# Fitting a minibinder to histones H3 and H4

Our starting design is a helical minibinder of 72 residues, which lays its second and third helices and their adjoining loops against the C-terminal end of the target, a sequence designated histones H3 and H4.

Target sequence: MSVELPFAPVDTIIRRNAGNLRVSSEATEALTRRIQEQGAERAVGAAERATGDGRKTLMPEDFGVETVPDPDALELPIAPVDRIARLDIKDYRVSMDARIALASLLEAEADTVAAAAAMLARHAGRRTVKGEDIELYDELGPYFE

Starting design: MTKNEKFLAKLDEIAEKHRSDPNALGFVDVIRNAVRSGLPMELLTKVREYVAKSGLPQEFKLDVSDLIIAFQ

Structure prediction before any mutation:
Amino acid sequence: MSVELPFAPVDTIIRRNAGNLRVSSEATEALTRRIQEQGAERAVGAAERATGDGRKTLMPEDFGVETVPDPDALELPIAPVDRIARLDIKDYRVSMDARIALASLLEAEADTVAAAAAMLARHAGRRTVKGEDIELYDELGPYFE
Amino acid sequence: MTKNEKFLAKLDEIAEKHRSDPNALGFVDVIRNAVRSGLPMELLTKVREYVAKSGLPQEFKLDVSDLIIAFQ
Repeated sequence: MSVELPFAPVDTIIRRNAGNLRVSSEATEALTRRIQEQGAERAVGAAERATGDGRKTLMPEDFGVETVPDPDALELPIAPVDRIARLDIKDYRVSMDARIALASLLEAEADTVAAAAAMLARHAGRRTVKGEDIELYDELGPYFE
Repeated sequence: MTKNEKFLAKLDEIAEKHRSDPNALGFVDVIRNAVRSGLPMELLTKVREYVAKSGLPQEFKLDVSDLIIAFQ
């Protein structure tokens, strides 16, 4: 999968959840890959919903979002998120509000994963969030709750 | 006892042995919660691999590895 997101906003999201832990480049890369996979998958699902309604434009409700947040509150940039949404769909338009909606969902997921990864790093007796913390969340995530 | 109940009982024995190590106890809680939430025993291999790379004491790593291998 090509890397569409810049690493810097993802690194910022991890650091805001990590307290005084350091953040490895491998953790940022792992979370970026997860966000892109989730974004592409969500966009395929959204496209199926739009088609079911006879539409070719994705709207926030196709992502299950009723209230679109202020894009200025988001760390994730909207243009890369739009490129992610288009990776696995064809002949759809993505409304600006749908791009913002997807960005907000991905940022919330990134915050959740980053917080769990920081907890795992602390339990591992480390002061650095590593890629393996992100990856363990991928394996255990359905069972964390 | 079910397989999960047997696993959890042995996990509690590990927690008692390592009760003075809050990091070890934190990982026991992670494993306990995952198993109680329905984590398949097959996925415990990933936990074993993660613990092996950790900074936790070697005796704890061996205790966890032995337990997980026994339930494969």

Every structure and outcome here is computed, with no experimental confirmation.

On the binder's second helix, Asn23 and Phe27 lean against target His123, while Val30 meets target Met119 and Leu120. Binder Ser37, Leu39 and Pro40 gather around target Tyr143. From the third helix, Tyr50 reaches in among target Ala124, Asp133 and Leu136, and binder residues 54 to 56 curl around that same alanine.

Each trial mutates the parent, meaning the best design so far. Throughout, residues numbered above 100 are the target's, and the rest are the binder's.

## The contacts around target Tyr143 and Ala124

Would swapping the parent for p.Ser37Thr + p.Leu56Gly improve predicted binding? No, it is a setback. In the parent, Ser37 touches target Tyr143 and hydrogen-bonds to its backbone, while Leu56 rests on Ala124. The variant cannot be placed reliably on the target, so we have no new contacts to inspect, and neither mutation can be singled out.

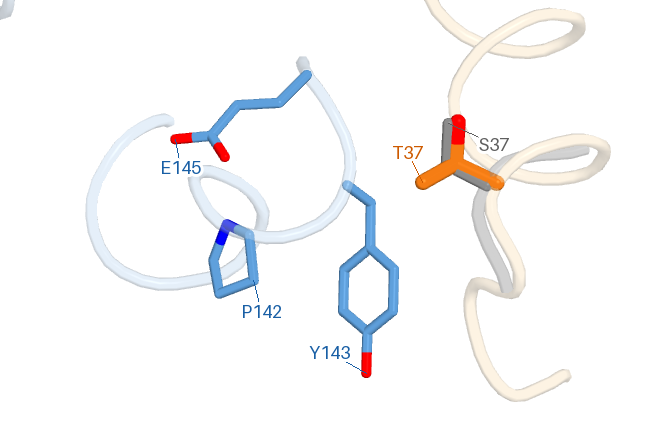
The p.Ser37Thr site, with the old side chain in gray, the new one in orange, and target Pro142, Tyr143 and Glu145 in blue. Dashes in these pictures mark polar contacts in a single prediction; a bond that most other predictions lack is treated as absent in the text.

Does p.Ser37Arg hold the target more tightly? Yes, according to the prediction, and it becomes the parent. Arginine gives up serine's hydrogen bond to Tyr143 but stays against that residue and reaches Glu145. Elsewhere, binder Phe27 picks up Leu136, and Ala34 picks up Tyr143. A long, positive side chain plausibly suits the target's acidic tail.

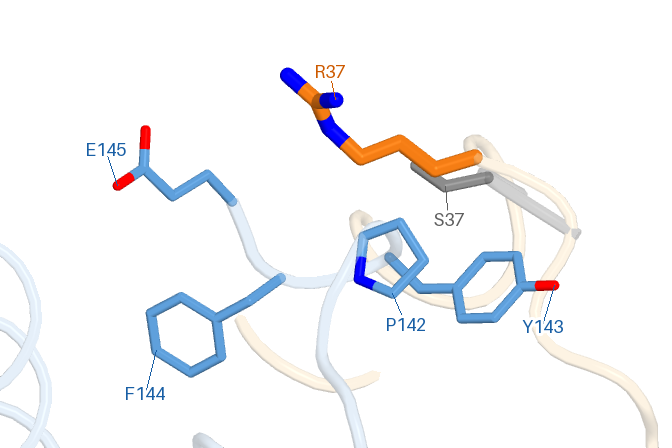
The p.Ser37Arg site beside target Pro142, Tyr143, Phe144 and Glu145.

Consider p.Gly55Ile. Does it raise, lower or preserve predicted binding? It lowers it. The backbone hydrogen bond to target Ala124 survives, and isoleucine adds contacts with Gly125 and Arg126, but binder Phe27 loses Leu136. Glycine may allow a loop shape that a branched residue strains, at a cost the added contacts do not repay.

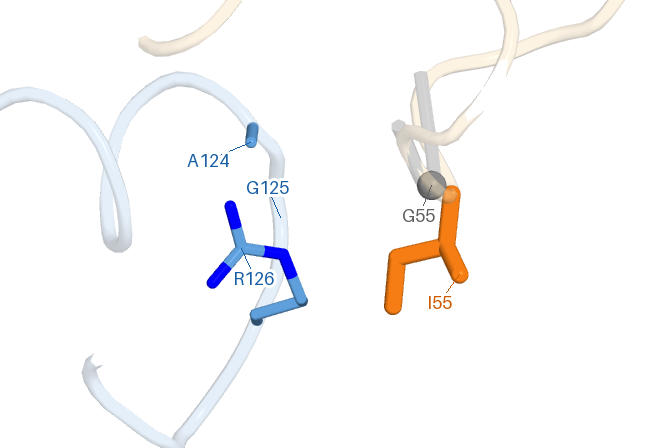
The p.Gly55Ile site beside target Ala124, Gly125 and Arg126.

## The face toward target His123 and the binder's outer surface

Can you tell whether p.Phe27Met affects binding? In the prediction it doesn't appear to, so the parent stays. Methionine keeps the contact with target His123 and trades Leu136 for Ala124, while binder Val30 gains Phe144. A flexible nonpolar chain seems to serve about as well as the ring.

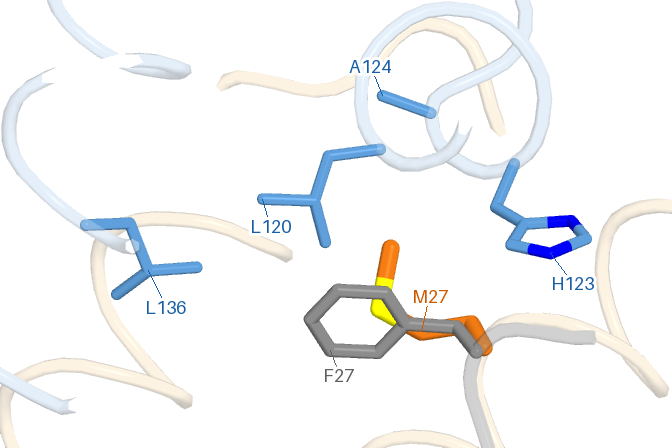
The p.Phe27Met site among target Leu120, His123, Ala124 and Leu136.

Would we do better with p.Glu42Asp? No, the computed result is a sideways step. Neither residue makes a lasting target contact from this spot on the third helix, and shortening the side chain leaves its charge intact.

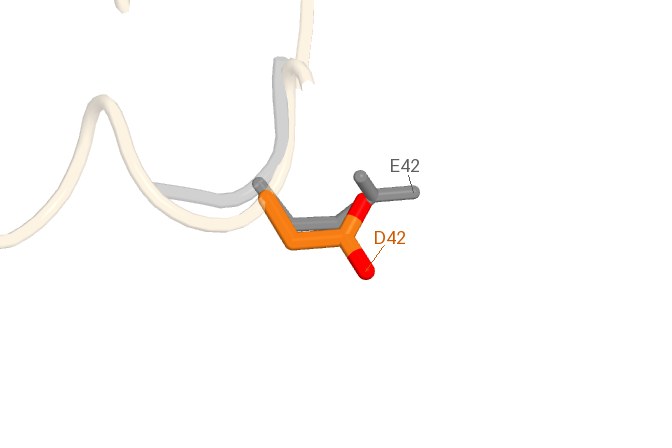
The p.Glu42Asp site, with no target residue close enough to draw.

Does p.Lys3Ala tighten the hold? Seemingly not; the predicted grip stays similar, and we keep the parent. This position lies on the binder's first helix, where neither lysine nor alanine steadily engages the target.

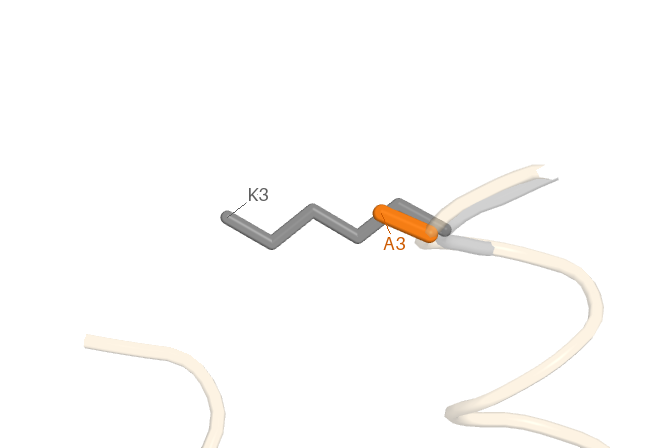
The p.Lys3Ala site, too far from the target for any of its residues to be drawn.

Now take p.Pro22Glu + p.Phe27Met. Does predicted binding rise, fall or hold? It rises, and both mutations go forward. Met27 again touches His123 and exchanges Leu136 for Ala124, and Val30 again gains Phe144. Target Leu140 also changes partners, from binder Leu39 to Leu43.

Since Met27 alone makes little difference, the gain points to Glu22, by itself or together with the methionine. Yet position 22 has no steady target contact before or after, so its contacts offer no explanation. An effect on the start of the second helix is one possibility.

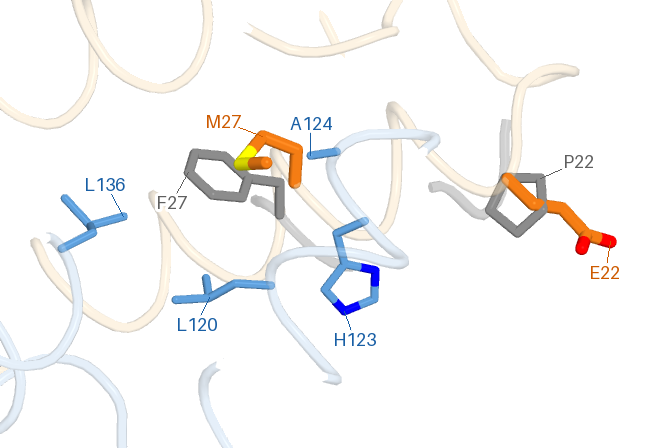
The p.Pro22Glu + p.Phe27Met pair, with target Leu120, His123, Ala124 and Leu136.

## The patch around target Leu140

Does p.Leu43Met make any difference? It seems to: predicted binding improves, and this variant is our new parent. Leu43 sits against target Leu140, whereas Met43 only grazes Glu139 and Tyr143. Binder Leu39 regains Leu140, and Val30 lets go of Phe144. With so little contact from methionine itself, the benefit may be indirect, perhaps through letting Leu39 settle.

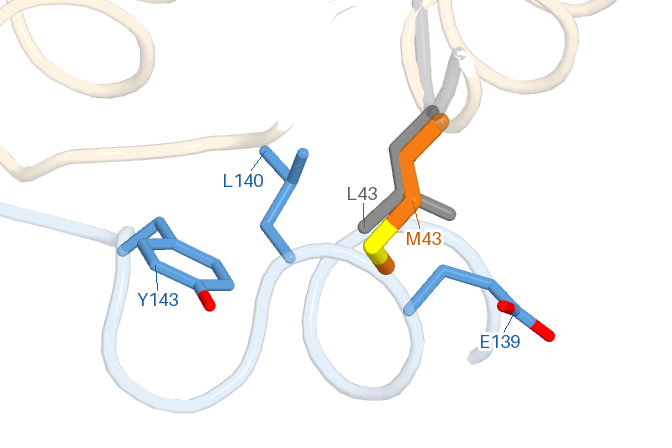
The p.Leu43Met site near target Glu139, Leu140 and Tyr143.

Would trading this parent for p.Asn23Glu + p.Ala34Met help? No, a large setback is predicted. Where Asn23 rests on target His123, Glu23 merely brushes it, along with Arg122 and Gly125. Met34 keeps alanine's contact with Tyr143 and adds Leu140 and Phe144. Binder Met43 also gains Leu140, and Lys46 forms a salt bridge with Glu139. A poorer fit at 23 or crowding at 34 could outweigh these additions, but this trial cannot separate the two.

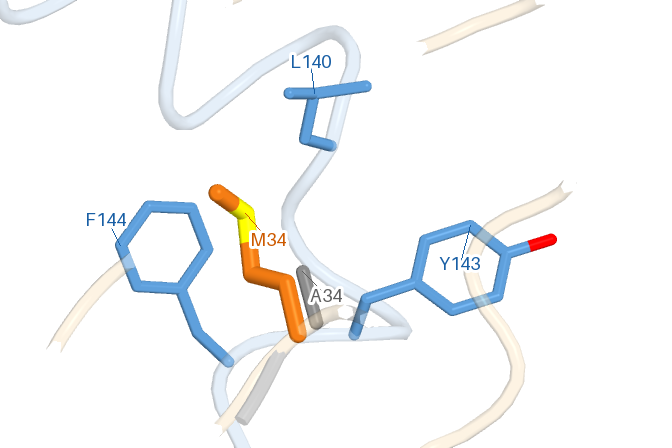
The p.Ala34Met site beside target Leu140, Tyr143 and Phe144.

Does p.Leu39Gln + p.Leu56Val cling more firmly? Seemingly not; its modelled grip loosens greatly. Gln39 retains target Tyr143 but loses Leu140, and neighbouring Pro40 comes off Tyr143. Val56 touches Ala124, as leucine does. The lost contacts cast suspicion on position 39, though a double mutation cannot settle the matter.

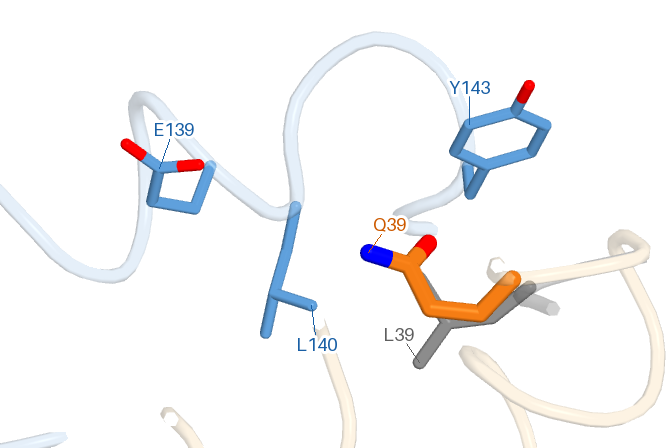
The p.Leu39Gln site beside target Glu139, Leu140 and Tyr143.

## The second helix against target His123

Think about p.Gly26Ala. Does one added methyl group raise, lower or preserve expected binding? It lowers it. Glycine hardly meets target His123, while alanine presses against it. Farther along the helix, Arg37 loses a hydrogen bond that it makes in the current parent to the backbone of target Pro142. Even a small side chain here may nudge the helix out of place.

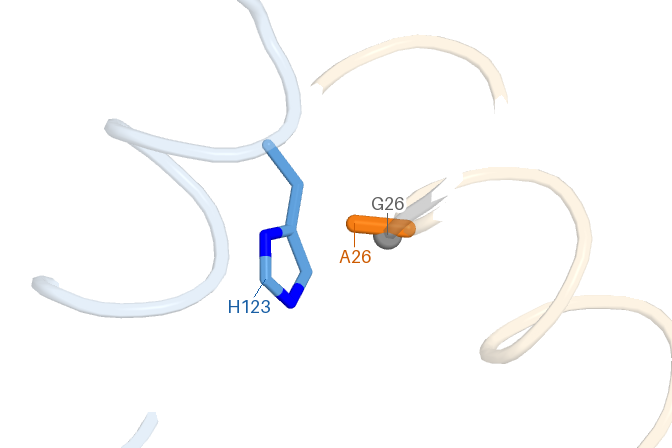
The p.Gly26Ala site beside target His123.

Would you expect p.Asn23Trp to affect binding? It appears to: predicted binding weakens sharply. Tryptophan leaves asparagine's partner, His123, for Gly125, while binder Val30 gains His123 and Ala34 gains Phe144. The large ring probably cannot fit where the compact amide does.

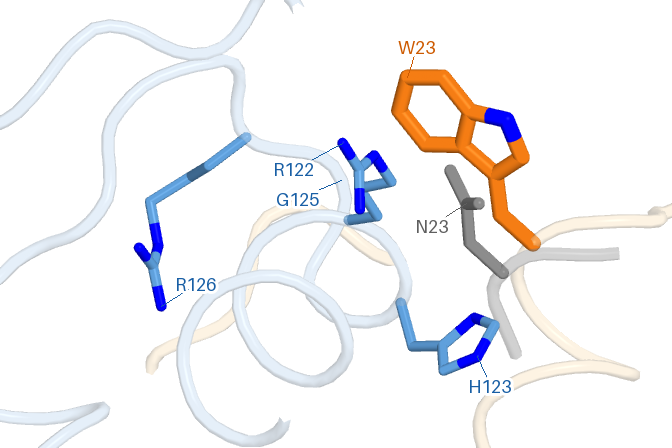
The p.Asn23Trp site near target Arg122, His123, Gly125 and Arg126.

## Along the target's tail

Would p.Leu39Gln alone improve on the parent? No, it is a large computed setback. Once more glutamine keeps target Tyr143 and loses Leu140, and this time Arg37's hydrogen bond to Pro142 goes too. A polar amide seems a poor substitute for leucine between these two hydrophobic side chains. This mutation suffices for a heavy loss, which leaves the effect of Val56 in the earlier pair unknown.

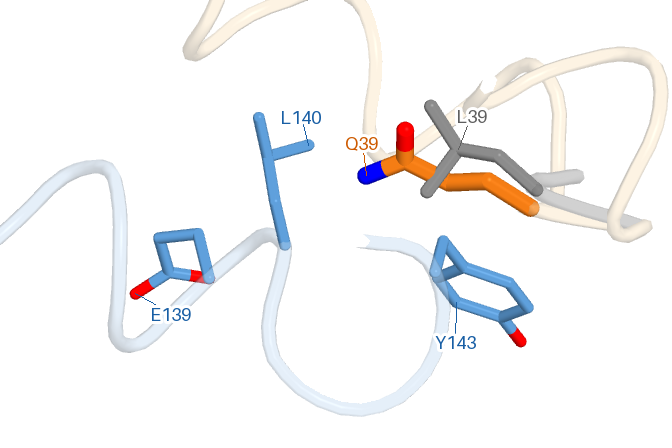
The p.Leu39Gln site with target Glu139, Leu140 and Tyr143.

Does p.Arg37Lys hold on more tightly? Seemingly not; the predicted grip is similar, and arginine stays. Lysine still lies against target Tyr143 and Glu145 but lacks the hydrogen bond to Pro142. That suggests length and positive charge matter more than this bond, and it cautions us against blaming other setbacks on the bond's loss alone.

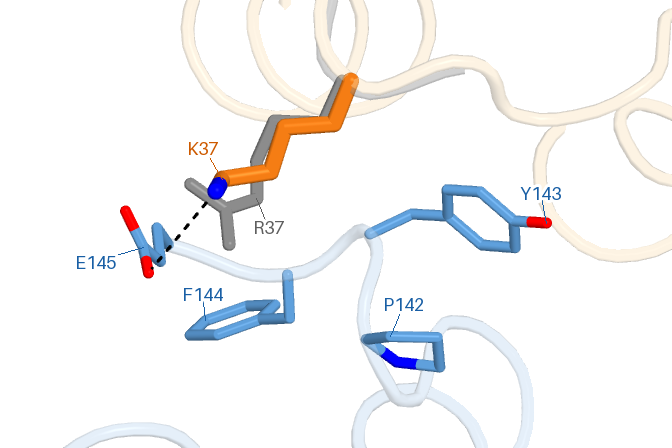
The p.Arg37Lys site beside target Pro142, Tyr143, Phe144 and Glu145.

Consider p.Asn23Asp + p.Arg37Ser. Is predicted binding higher, lower or unchanged? It is lower. Asp23 only skims target Arg122, His123 and Gly125, in place of asparagine's firmer contact with His123. Ser37 recovers its hydrogen bond to the backbone of Tyr143 but gives up Pro142 and Glu145. Undoing the earlier gain at 37 probably contributes, though we cannot divide the loss between the mutations.

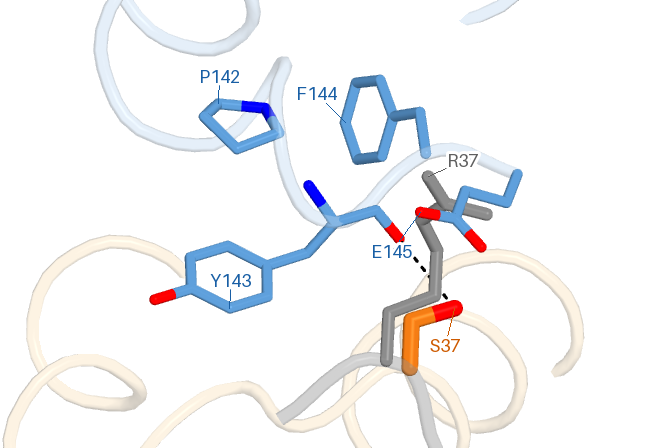
The p.Arg37Ser site beside target Pro142, Tyr143, Phe144 and Glu145.

## The cradle around target His123 and Ala124

Does p.Leu56Pro matter to the interaction? It seems to: computed binding is far weaker. Proline scarcely reaches leucine's partner, Ala124, and binder Tyr50 loses that residue as well. Proline's ring restricts the backbone, so it may reshape the loop as well as shortening its reach.

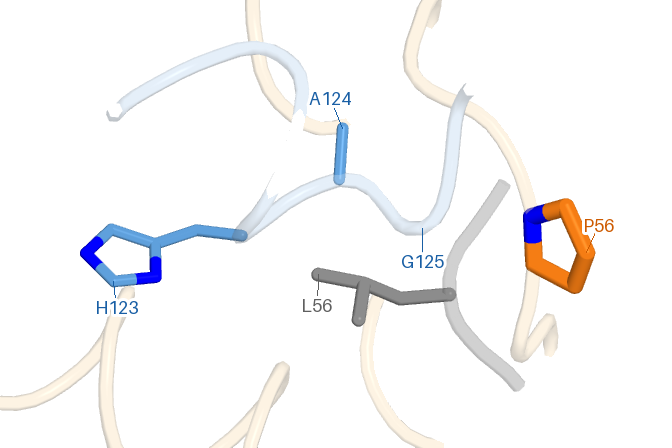
The p.Leu56Pro site near target His123, Ala124 and Gly125.

Would replacing the parent with p.Tyr50Ser be an improvement? No, the prediction is a large step back. Tyr50 hydrogen-bonds to target Arg126, Asp133 and the backbone of Leu120, and nestles against Ala124, Glu132, Asp133 and Leu136. The serine variant has no dependable modelled position on the target. Serine also carries a hydroxyl, but presumably lacks the reach to make those bonds and the bulk to fill the space.

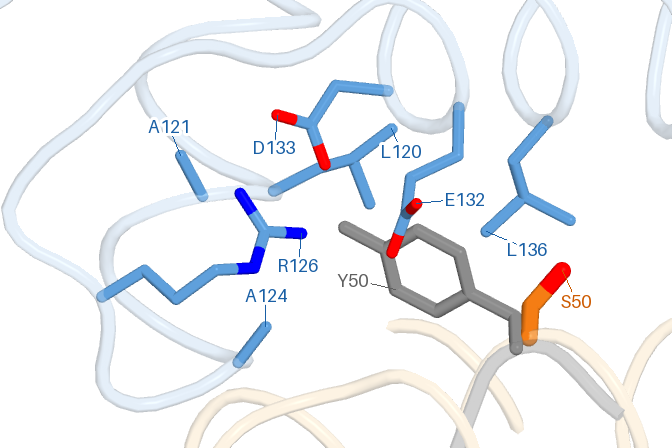
The p.Tyr50Ser variant laid onto the parent's pose, with target Leu120, Ala124, Arg126, Glu132, Asp133 and Leu136.

Does p.Gly26Arg strengthen the hold? Seemingly not; the predicted grip is much looser. Arginine leans on target His123, which glycine only grazes. Binder Val30 and Arg37 gain Phe144, and Arg37 loses its hydrogen bond to Pro142. Taken with the alanine result, this suggests that the helix needs free space here to approach His123.

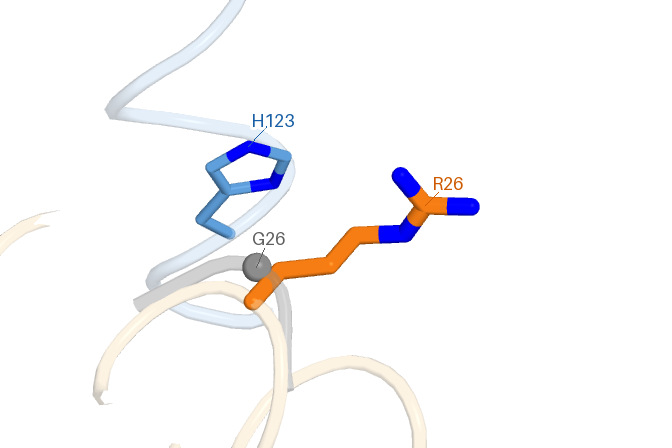
The p.Gly26Arg site beside target His123.

Take p.Met27Ser + p.Leu56Tyr. Does the pair raise, lower or preserve predicted binding? It lowers it greatly. In the parent, both positions touch target Ala124, and Met27 also meets His123. The variant's placement is too uncertain for us to read its contacts. Serine removes nonpolar surface and tyrosine adds bulk, and either or both could be responsible.

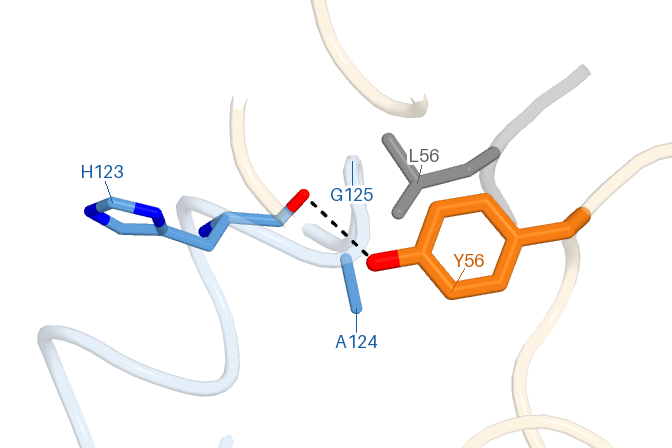
The p.Leu56Tyr site near target His123, Ala124 and Gly125.

## The interface as a whole

The best design overall carries p.Pro22Glu + p.Phe27Met + p.Ser37Arg + p.Leu43Met. It is predicted to bind far better than the starting design, and its interface is modelled with confidence.

Final design: MTKNEKFLAKLDEIAEKHRSDENALGMVDVIRNAVRRGLPMEMLTKVREYVAKSGLPQEFKLDVSDLIIAFQ

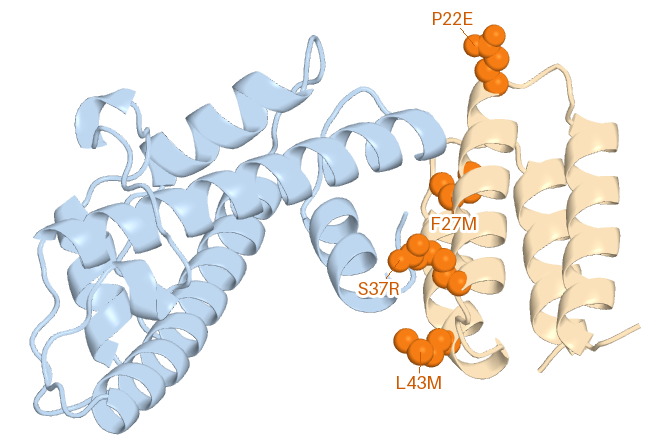
The whole final complex, with the target in pale blue, the binder in pale orange, and side chains that differ from the start as orange spheres.

So what does this target want from a binder? Around target His123 and Ala124, the predictions favor tyrosine at binder position 50, with its combination of packing and hydrogen bonds, and a loop that keeps Gly55 and Leu56. On the second helix they favor compact, neutral Asn23, glycine at 26, and a sizeable nonpolar residue at 27, whether methionine or phenylalanine.

Toward the target's tail, they favor hydrophobic Leu39 against Leu140 and Tyr143, and a long, positive arginine or lysine at 37 that reaches Glu145. Met43 is favored too, as is Glu22 alongside Met27, although neither 43 nor 22 makes much direct contact. Binder Val30, Pro40, Lys46 and Ser54 also line the interface, but their preferences are untested.

The predictions argue against added bulk at 23 or 26, polar glutamine at 39, a small residue at 50, isoleucine at 55 and proline at 56. They also warn against adding contact for its own sake, since several variants touch more of the target and are still expected to bind less well.